# Designing a minibinder against a Eubacterium ramulus phage protein

The target is a phage protein from Eubacterium ramulus.

Target sequence: MQYELVYNNLGYSLPKYTAKISKEMEEIDKQNASMSVSQDRKYKTMYDFVRKTVGSEAAMEIFETDNFDEVDLNAITISYLGIRAGYDRPLLQAKRAANSIAIDENDKTVQTIMKILEKPEELNKLIQTVDKMPKNSQSMMGRFGA

Starting binder: PSLEEQLESLIRRLDRSEDAEEMLDILFEILRVIERIEEELPPSEAYRIFAKYRDDLQRGIPRFFAVLASQ

Predicted complex (target, then binder):
Amino acid sequence: MQYELVYNNLGYSLPKYTAKISKEMEEIDKQNASMSVSQDRKYKTMYDFVRKTVGSEAAMEIFETDNFDEVDLNAITISYLGIRAGYDRPLLQAKRAANSIAIDENDKTVQTIMKILEKPEELNKLIQTVDKMPKNSQSMMGRFGA
Amino acid sequence: PSLEEQLESLIRRLDRSEDAEEMLDILFEILRVIERIEEELPPSEAYRIFAKYRDDLQRGIPRFFAVLASQ
């Protein structure tokens, strides 16, 4: 079975969905939900996993740098979620082909990821727009208190 | 409600939500309101509003991804 990460409308081959990869992603997901793990550690773990999984050439295209301190943190998160969706997509497609109406929590998560990946420019536009917003109010007392 | 009031309401809904699909829909609505603010309001008003809410939006986007990854 062929698995693919789709990122910015480009497809990147993924290795076979082995028990090792599945277990690694489960551990990353647990870490991401943890209140006791730093955000830096969460990003680093996802970053290393994406690079290992897609290979260094694809990772350079996705991250646009080989220096973790320069990588766009949203690119790390979107590409990691894209790998998760890439492995889950064949199952969701099989459910559609069987005309199944049963939706579970994993199906909802995959559908949300697929919504992002169908129009990545919409979410990227929001992220970029927010990043460019002015960082400080001017000294305009009282008139901004509402 | 004004465009600023719509934006504030969407941000509050985003902050309260724990459902990733709902949060994504709210984020897309936020983008549309931002675009209307840019199109319909004077640049000085758009600047003021964006400066006021930038930090809330910058926190909400990573929170969305964290919620999505935890489901």

All structures and binding effects here are computed, and only experiments could confirm them.

## Helix 3 and its surroundings

It would seem that the binder replacements Tyr47Arg/Leu68His leave predicted affinity far lower than in the starting design, our first baseline. At opposite ends of helix 3, Tyr47 rests on the target's Pro134 and Leu68 on its Thr109 and Thr112. With more polar side chains at both spots, the binder cannot be placed reliably, though either replacement could be responsible.

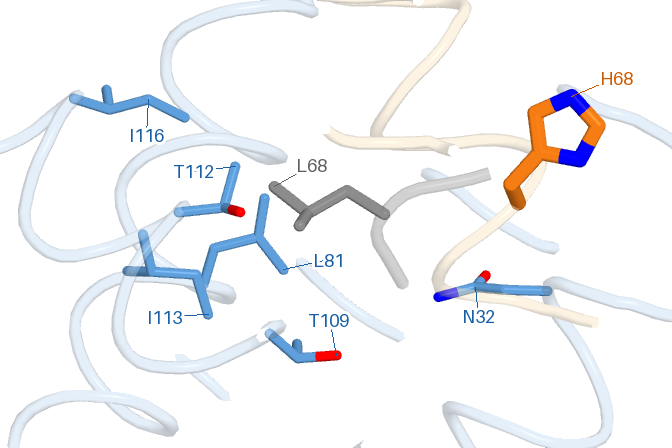
Leu68His laid onto the earlier pose near target Thr109 and Thr112, with the old side chain gray, the new one orange and target residues blue. These views use one predicted model apiece and draw its polar contacts as dashes; the text counts only contacts that most of the models share.

Once Glu38Gln/Asp55Tyr is adopted, the binder is predicted to hold the target more tightly. Position 38 only grazes target Thr129 either way. On helix 3, Asp55 has no steady partner, whereas tyrosine lies against target Met35. An aromatic ring suits methionine and is the likelier source of the gain, although the replacements are not tested separately. Both enter the baseline.

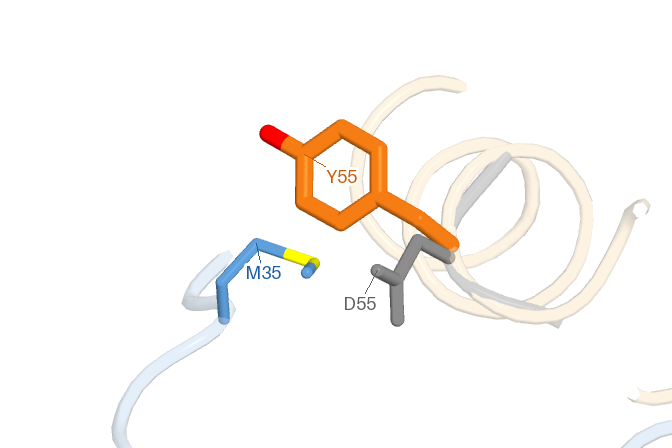
Asp55Tyr beside target Met35, with the old binder laid onto the new pose.

## The hydrophobic face of helix 2

Asp19Ala/Leu27Ile is a large predicted loss for binding, leaving no dependable model of the complex. The binder's loop residue Asp19 hardly reaches target Lys108, while Leu27 sits against target Leu126. Isoleucine is just as hydrophobic but branches next to the backbone, which may spoil that fit.

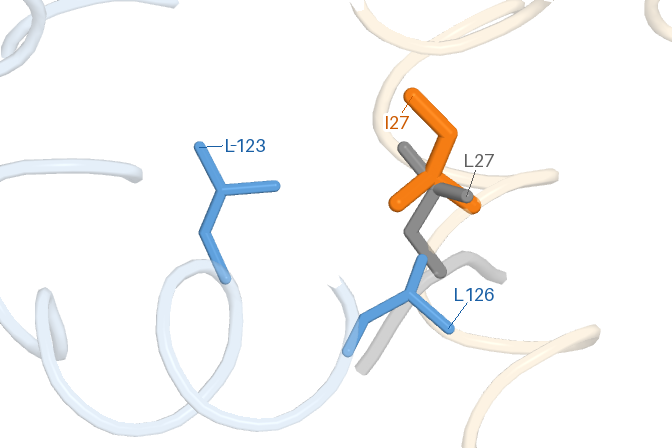
Leu27Ile near target Leu123 and Leu126.

The Leu24Asp/Phe50Leu variant shows far poorer predicted binding, and its position on the target becomes uncertain. In the baseline, Leu24 meets target Lys115 and Ile116, and Phe50 covers target Met133. Putting a short, charged aspartate against isoleucine is probably costly, but this trial alone cannot divide the blame.

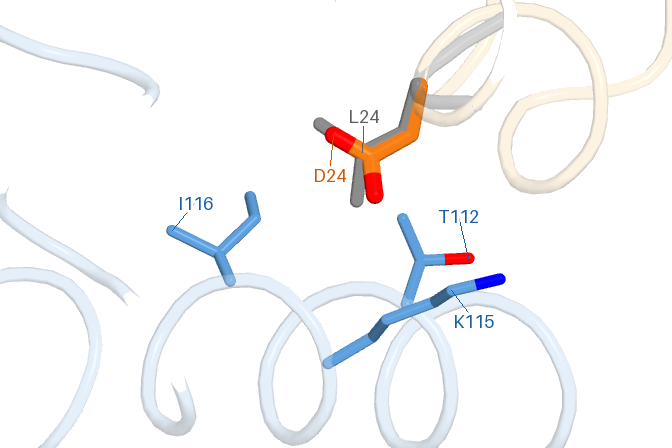
Leu24Asp laid onto the earlier pose, by target Thr112, Lys115 and Ile116.

For binding to the target, Leu27Ile/Ala69Gln is predicted to be severely detrimental. No convincing complex forms. Glutamine may crowd the spot where Ala69, late in helix 3, touches target Asp29. Still, a second collapse involving Leu27Ile casts suspicion on the altered fit against target Leu126.

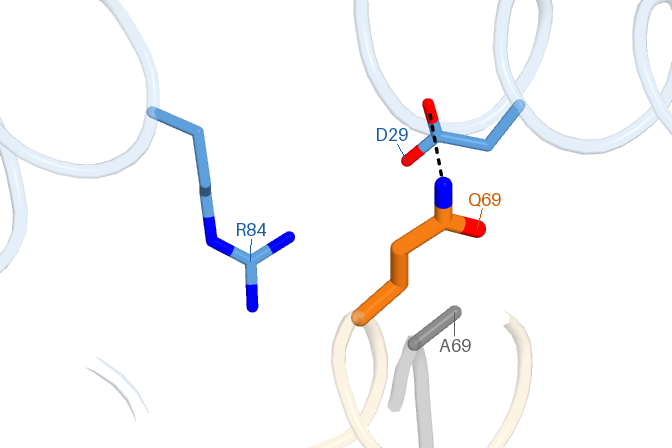
Ala69Gln near target Asp29 and Arg84.

## Around the target's Met133 and Pro134

On its own, Phe50Leu is predicted to be affinity-lowering. The smaller side chain on helix 3 touches target Pro134 in place of Met133, suggesting that reaching the methionine matters. The drop is milder than with Leu24Asp/Phe50Leu, so the aspartate probably added damage of its own.

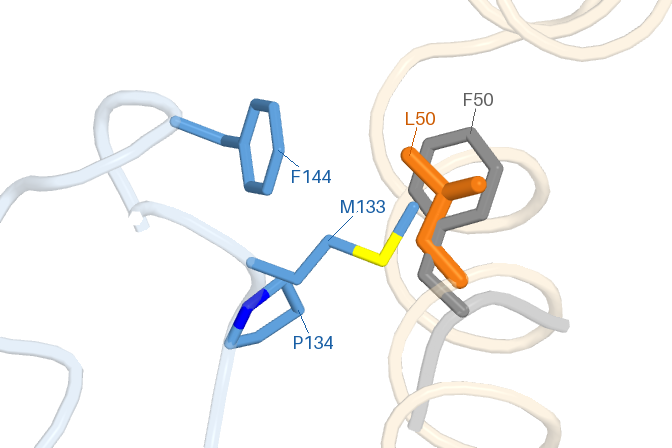
Phe50Leu near target Met133 and Pro134.

It would seem that Phe50Arg/Pro62Ala leaves predicted affinity higher. Arginine's long chain spans both Met133 and Pro134 of the target. Ala62 keeps proline's contact with target Ala33, trades Ser34 for Met35, and should make helix 3 more regular.

Nearby, binder Arg54 gains a hydrogen bond to the target's Val130 backbone, Ala51 meets target Pro134, and Gln58 moves from target Val130 to Met35, while Leu68 loses target Thr109. Neither replacement can take sole credit, and both are carried forward.

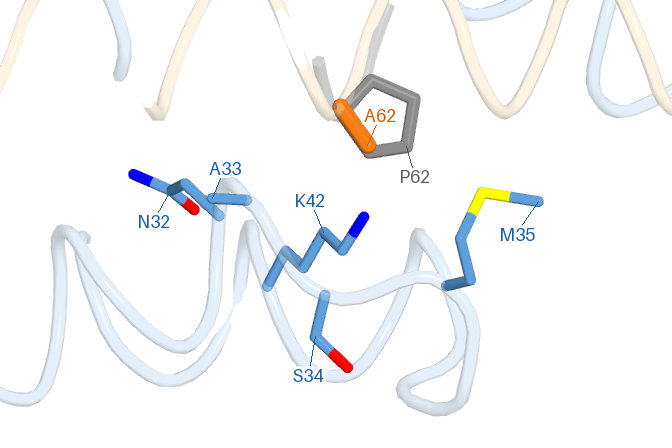
Pro62Ala near target Ala33, Ser34 and Met35.

Once Ala51Gly is introduced, the binder is expected to bind about as before. Alanine's methyl group rests on target Pro134, whereas glycine only brushes Pro134 and Asn136. That small contact appears dispensable, but with nothing gained, the baseline keeps alanine.

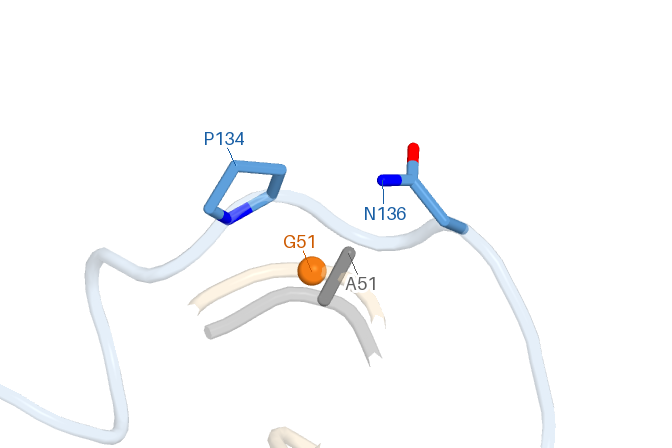
Ala51Gly near target Pro134 and Asn136.

Leu24Phe/Tyr47Val is a heavy predicted loss for binding, with no trustworthy placement of the binder. Phenylalanine may be too bulky for leucine's place against target Lys115 and Ile116, or valine too short to replace the tyrosine ring on target Pro134. Hydrophobic character alone is apparently not enough.

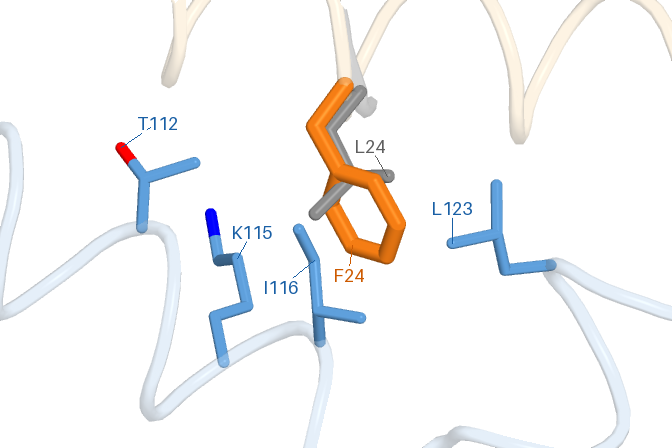
Leu24Phe near target Thr112, Lys115 and Ile116.

## Facing the target's Ala33 and Met35

The Ala62Lys variant shows much poorer predicted binding. Alanine tucks against target Ala33 and Met35, but lysine finds no lasting partner, and binder Tyr55 and Gln58 also lose Met35. Glu21 loses its close contact with target Lys115 too. New contacts, from Leu24 to target Thr112 and Phe65 to target Thr77 and Leu81, do not compensate. The long, charged chain seems to displace the helix.

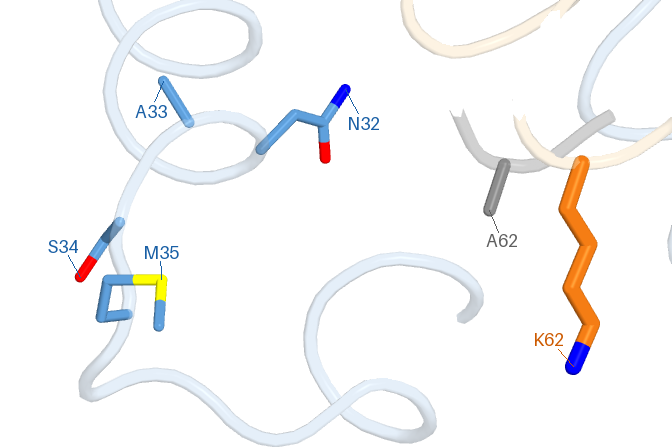
Ala62Lys near target Ala33, Ser34 and Met35.

For binding, Ala62Val is predicted to be strongly detrimental as well, and the complex can no longer be modelled with confidence. Valine is uncharged and only modestly larger than alanine, so the space by target Ala33 and Met35 probably leaves little room for a branch or an extension.

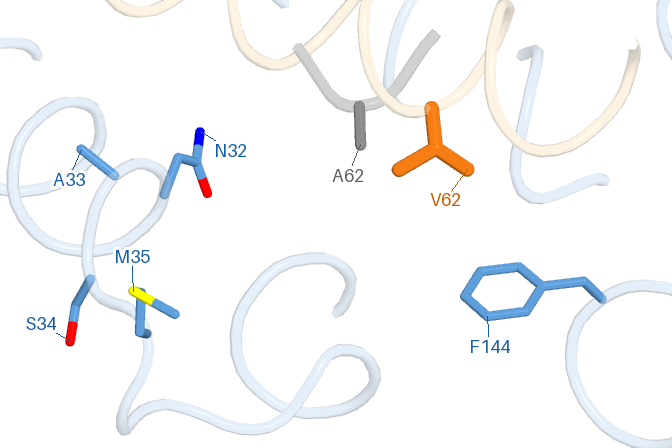
Ala62Val near target Asn32, Ala33 and Met35.

## The ends of the binding helices

Variant Ala51Ser/Leu68Ile is computed to lower affinity. Serine still touches target Pro134. Ile68 retains the backbone hydrogen bond to target Arg84 but loses leucine's contact with Thr112. Binder Gln71 also loses its backbone hydrogen bond to target Thr109, while Gln58 regains target Val130. Since position 51 tolerates glycine, the reshaped side chain at 68 is the likelier cause.

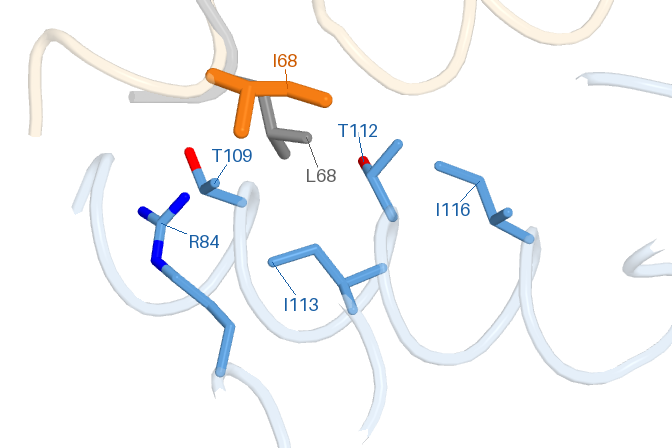
Leu68Ile near target Arg84, Thr109 and Thr112.

It would seem that Glu21Leu/Ala51Leu leaves predicted affinity far lower, with the binding arrangement unresolved. Leucine cannot make the salt bridge from Glu21, early in helix 2, to target Lys115. At 51, it may overfill the gap beside target Pro134. Either could contribute.

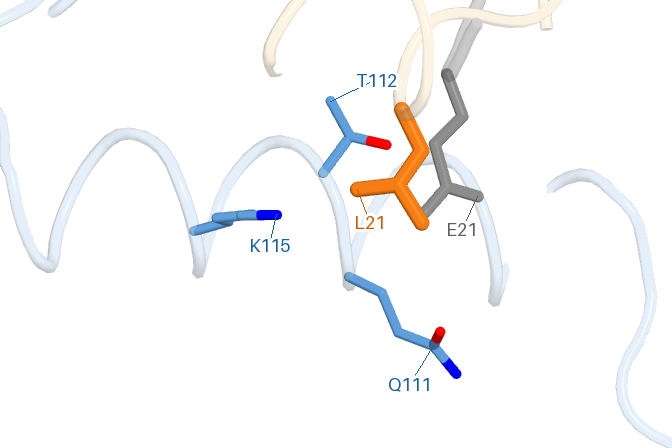
Glu21Leu near target Gln111, Thr112 and Lys115.

Once Leu68Glu is made, the binder is predicted to bind much more loosely and has no well-defined position. Target Arg84 might look like a partner for glutamate, but its hydrogen bond is to the binder's backbone. The leucine side chain lies against target Thr112, in a spot that seems to prefer its shape and lack of charge.

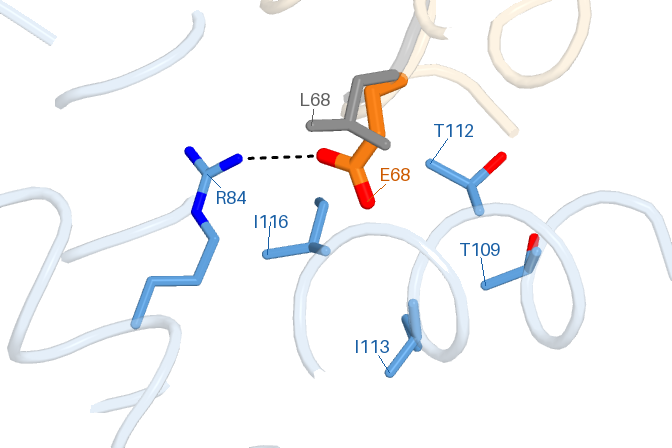
Leu68Glu near target Arg84, Thr112 and Ile113.

## Across the middle of the interface

Leu31Phe/Gln71Asn is a large predicted loss for binding. On helix 2, phenylalanine keeps target Lys125 and Leu126 but exchanges Glu122 for Thr129. The binder's terminal Asn71 touches target Thr109 without the earlier backbone hydrogen bond. Binder Glu35 loses its salt bridge to target Lys125, Ile61 loses target Leu126, and Glu21 loses close contact with target Lys115. The ring may be wedging its neighbors away, though it is not tested alone.

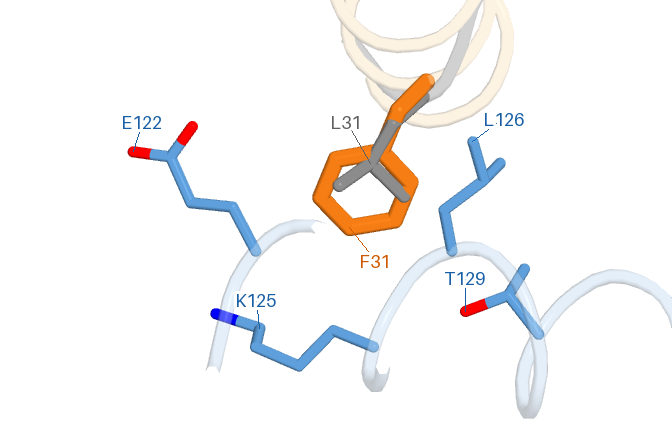
Leu31Phe near target Glu122, Lys125, Leu126 and Thr129.

The Leu57Tyr/Ala62Ile variant shows far poorer predicted binding and yields no credible complex. Tyrosine adds bulk where Leu57 nestles against target Val130 and Met133. However, isoleucine branches like valine at the apparently cramped position 62, which could explain the result by itself.

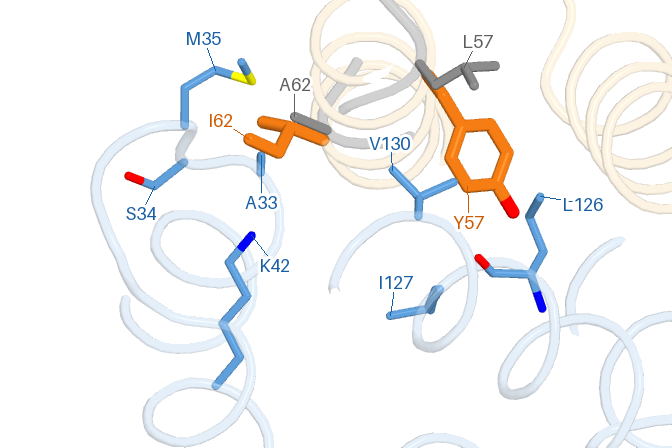
Leu57Tyr/Ala62Ile laid onto the earlier pose, by target Ala33, Met35 and Val130.

For binding, Phe65Ile is predicted to be highly detrimental, leaving the binder's placement in doubt. The ring of Phe65 links separate stretches of the target, touching Asn32 and Ala33 as well as Ile127. Isoleucine is probably too short to span them.

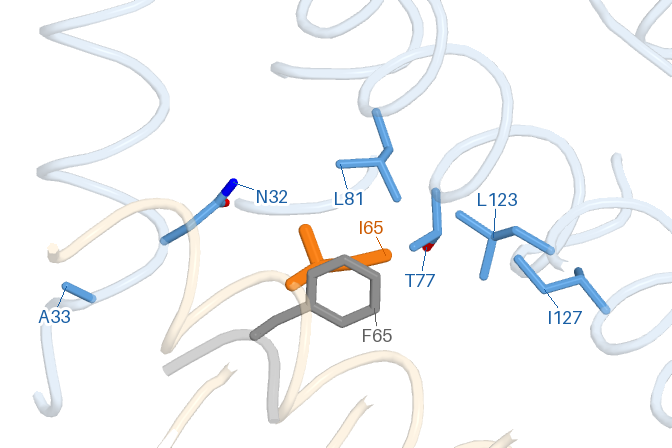
Phe65Ile near target Asn32, Ala33 and Ile127.

## Near the target's Thr112 and Lys115

Variant Phe64Ile is predicted to be affinity-enhancing and becomes the baseline. Phenylalanine presses against target Thr112 and Ile116, which isoleucine only skims, so the local contacts do not explain the gain. Less bulk may let the binder settle differently: Leu31 reaches target Thr129, Arg50 hydrogen-bonds to the target's Lys132 backbone, and Leu68 moves from target Thr112 to Asp29. The gain comes despite losing Glu21's salt bridge to target Lys115 and Gln71's backbone hydrogen bond to target Thr109.

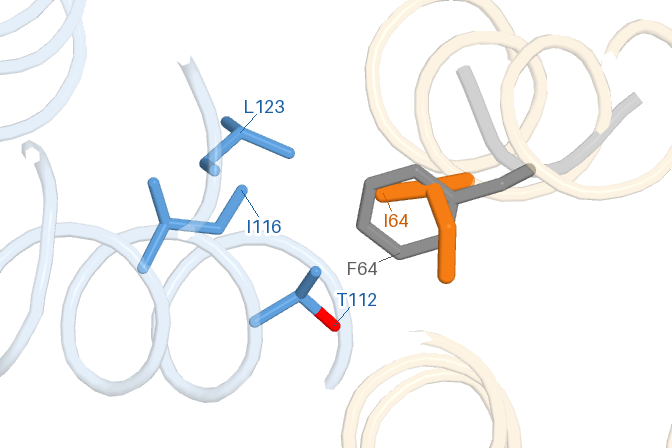
Phe64Ile near target Thr112, Ile116 and Leu123.

It would seem that Asp25Asn/Gln71Glu leaves predicted affinity much lower. Neutral Asn25 cannot maintain the salt bridge to target Lys115 and has no steady contact. Glu71 keeps target Thr109 but loses Asn106. With Glu21's bridge already gone, losing Asp25's is a plausible cause, though the added terminal charge may matter too.

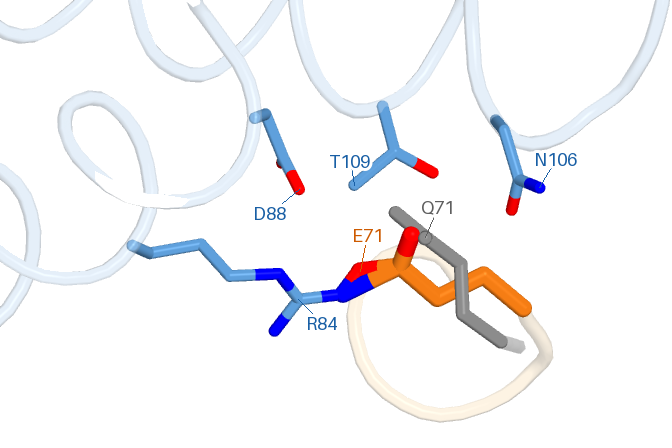
Gln71Glu near target Arg84, Asn106 and Thr109.

## What this target wants from a binder

The best design carries Glu38Gln/Phe50Arg/Asp55Tyr/Pro62Ala/Phe64Ile. It has a confidently modelled interface and is predicted to bind far better than the starting binder.

Final binder: PSLEEQLESLIRRLDRSEDAEEMLDILFEILRVIERIQEELPPSEAYRIRAKYRYDLQRGIARIFAVLASQ

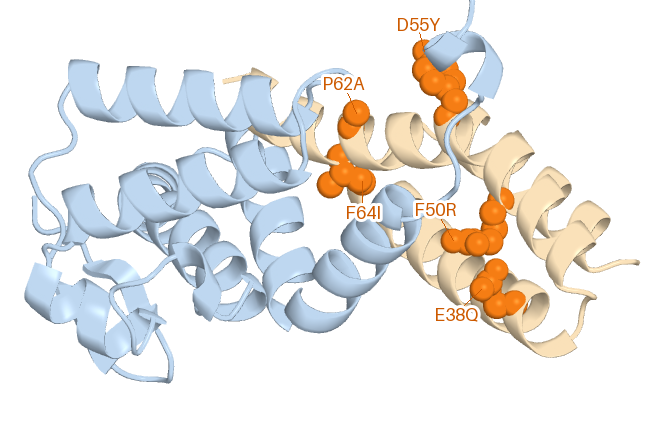
The final complex, with the target pale blue, the binder pale orange and the changed side chains as orange spheres.

On binder helix 2, the predictions favor leucines at 24, 27 and 31 against the target's Ile116 and Leu126, with acidic Asp25 and Glu35 pairing with its Lys115 and Lys125. On helix 3, they favor Tyr47, a long Arg50, Arg54 and Leu57 around the target's Val130 to Pro134, and Tyr55 on its Met35. Much of this evidence comes from paired replacements or contacts alone.

Single replacements give firmer guidance: keep a small alanine at 62, an aromatic ring at 65 and leucine at 68, and prefer isoleucine to phenylalanine at 64. Position 51 tolerates alanine or glycine. The predictions argue against bulk or branching at 62, negative charge at 68, shortening 50 to leucine, and assuming that one hydrophobic side chain can stand in for another.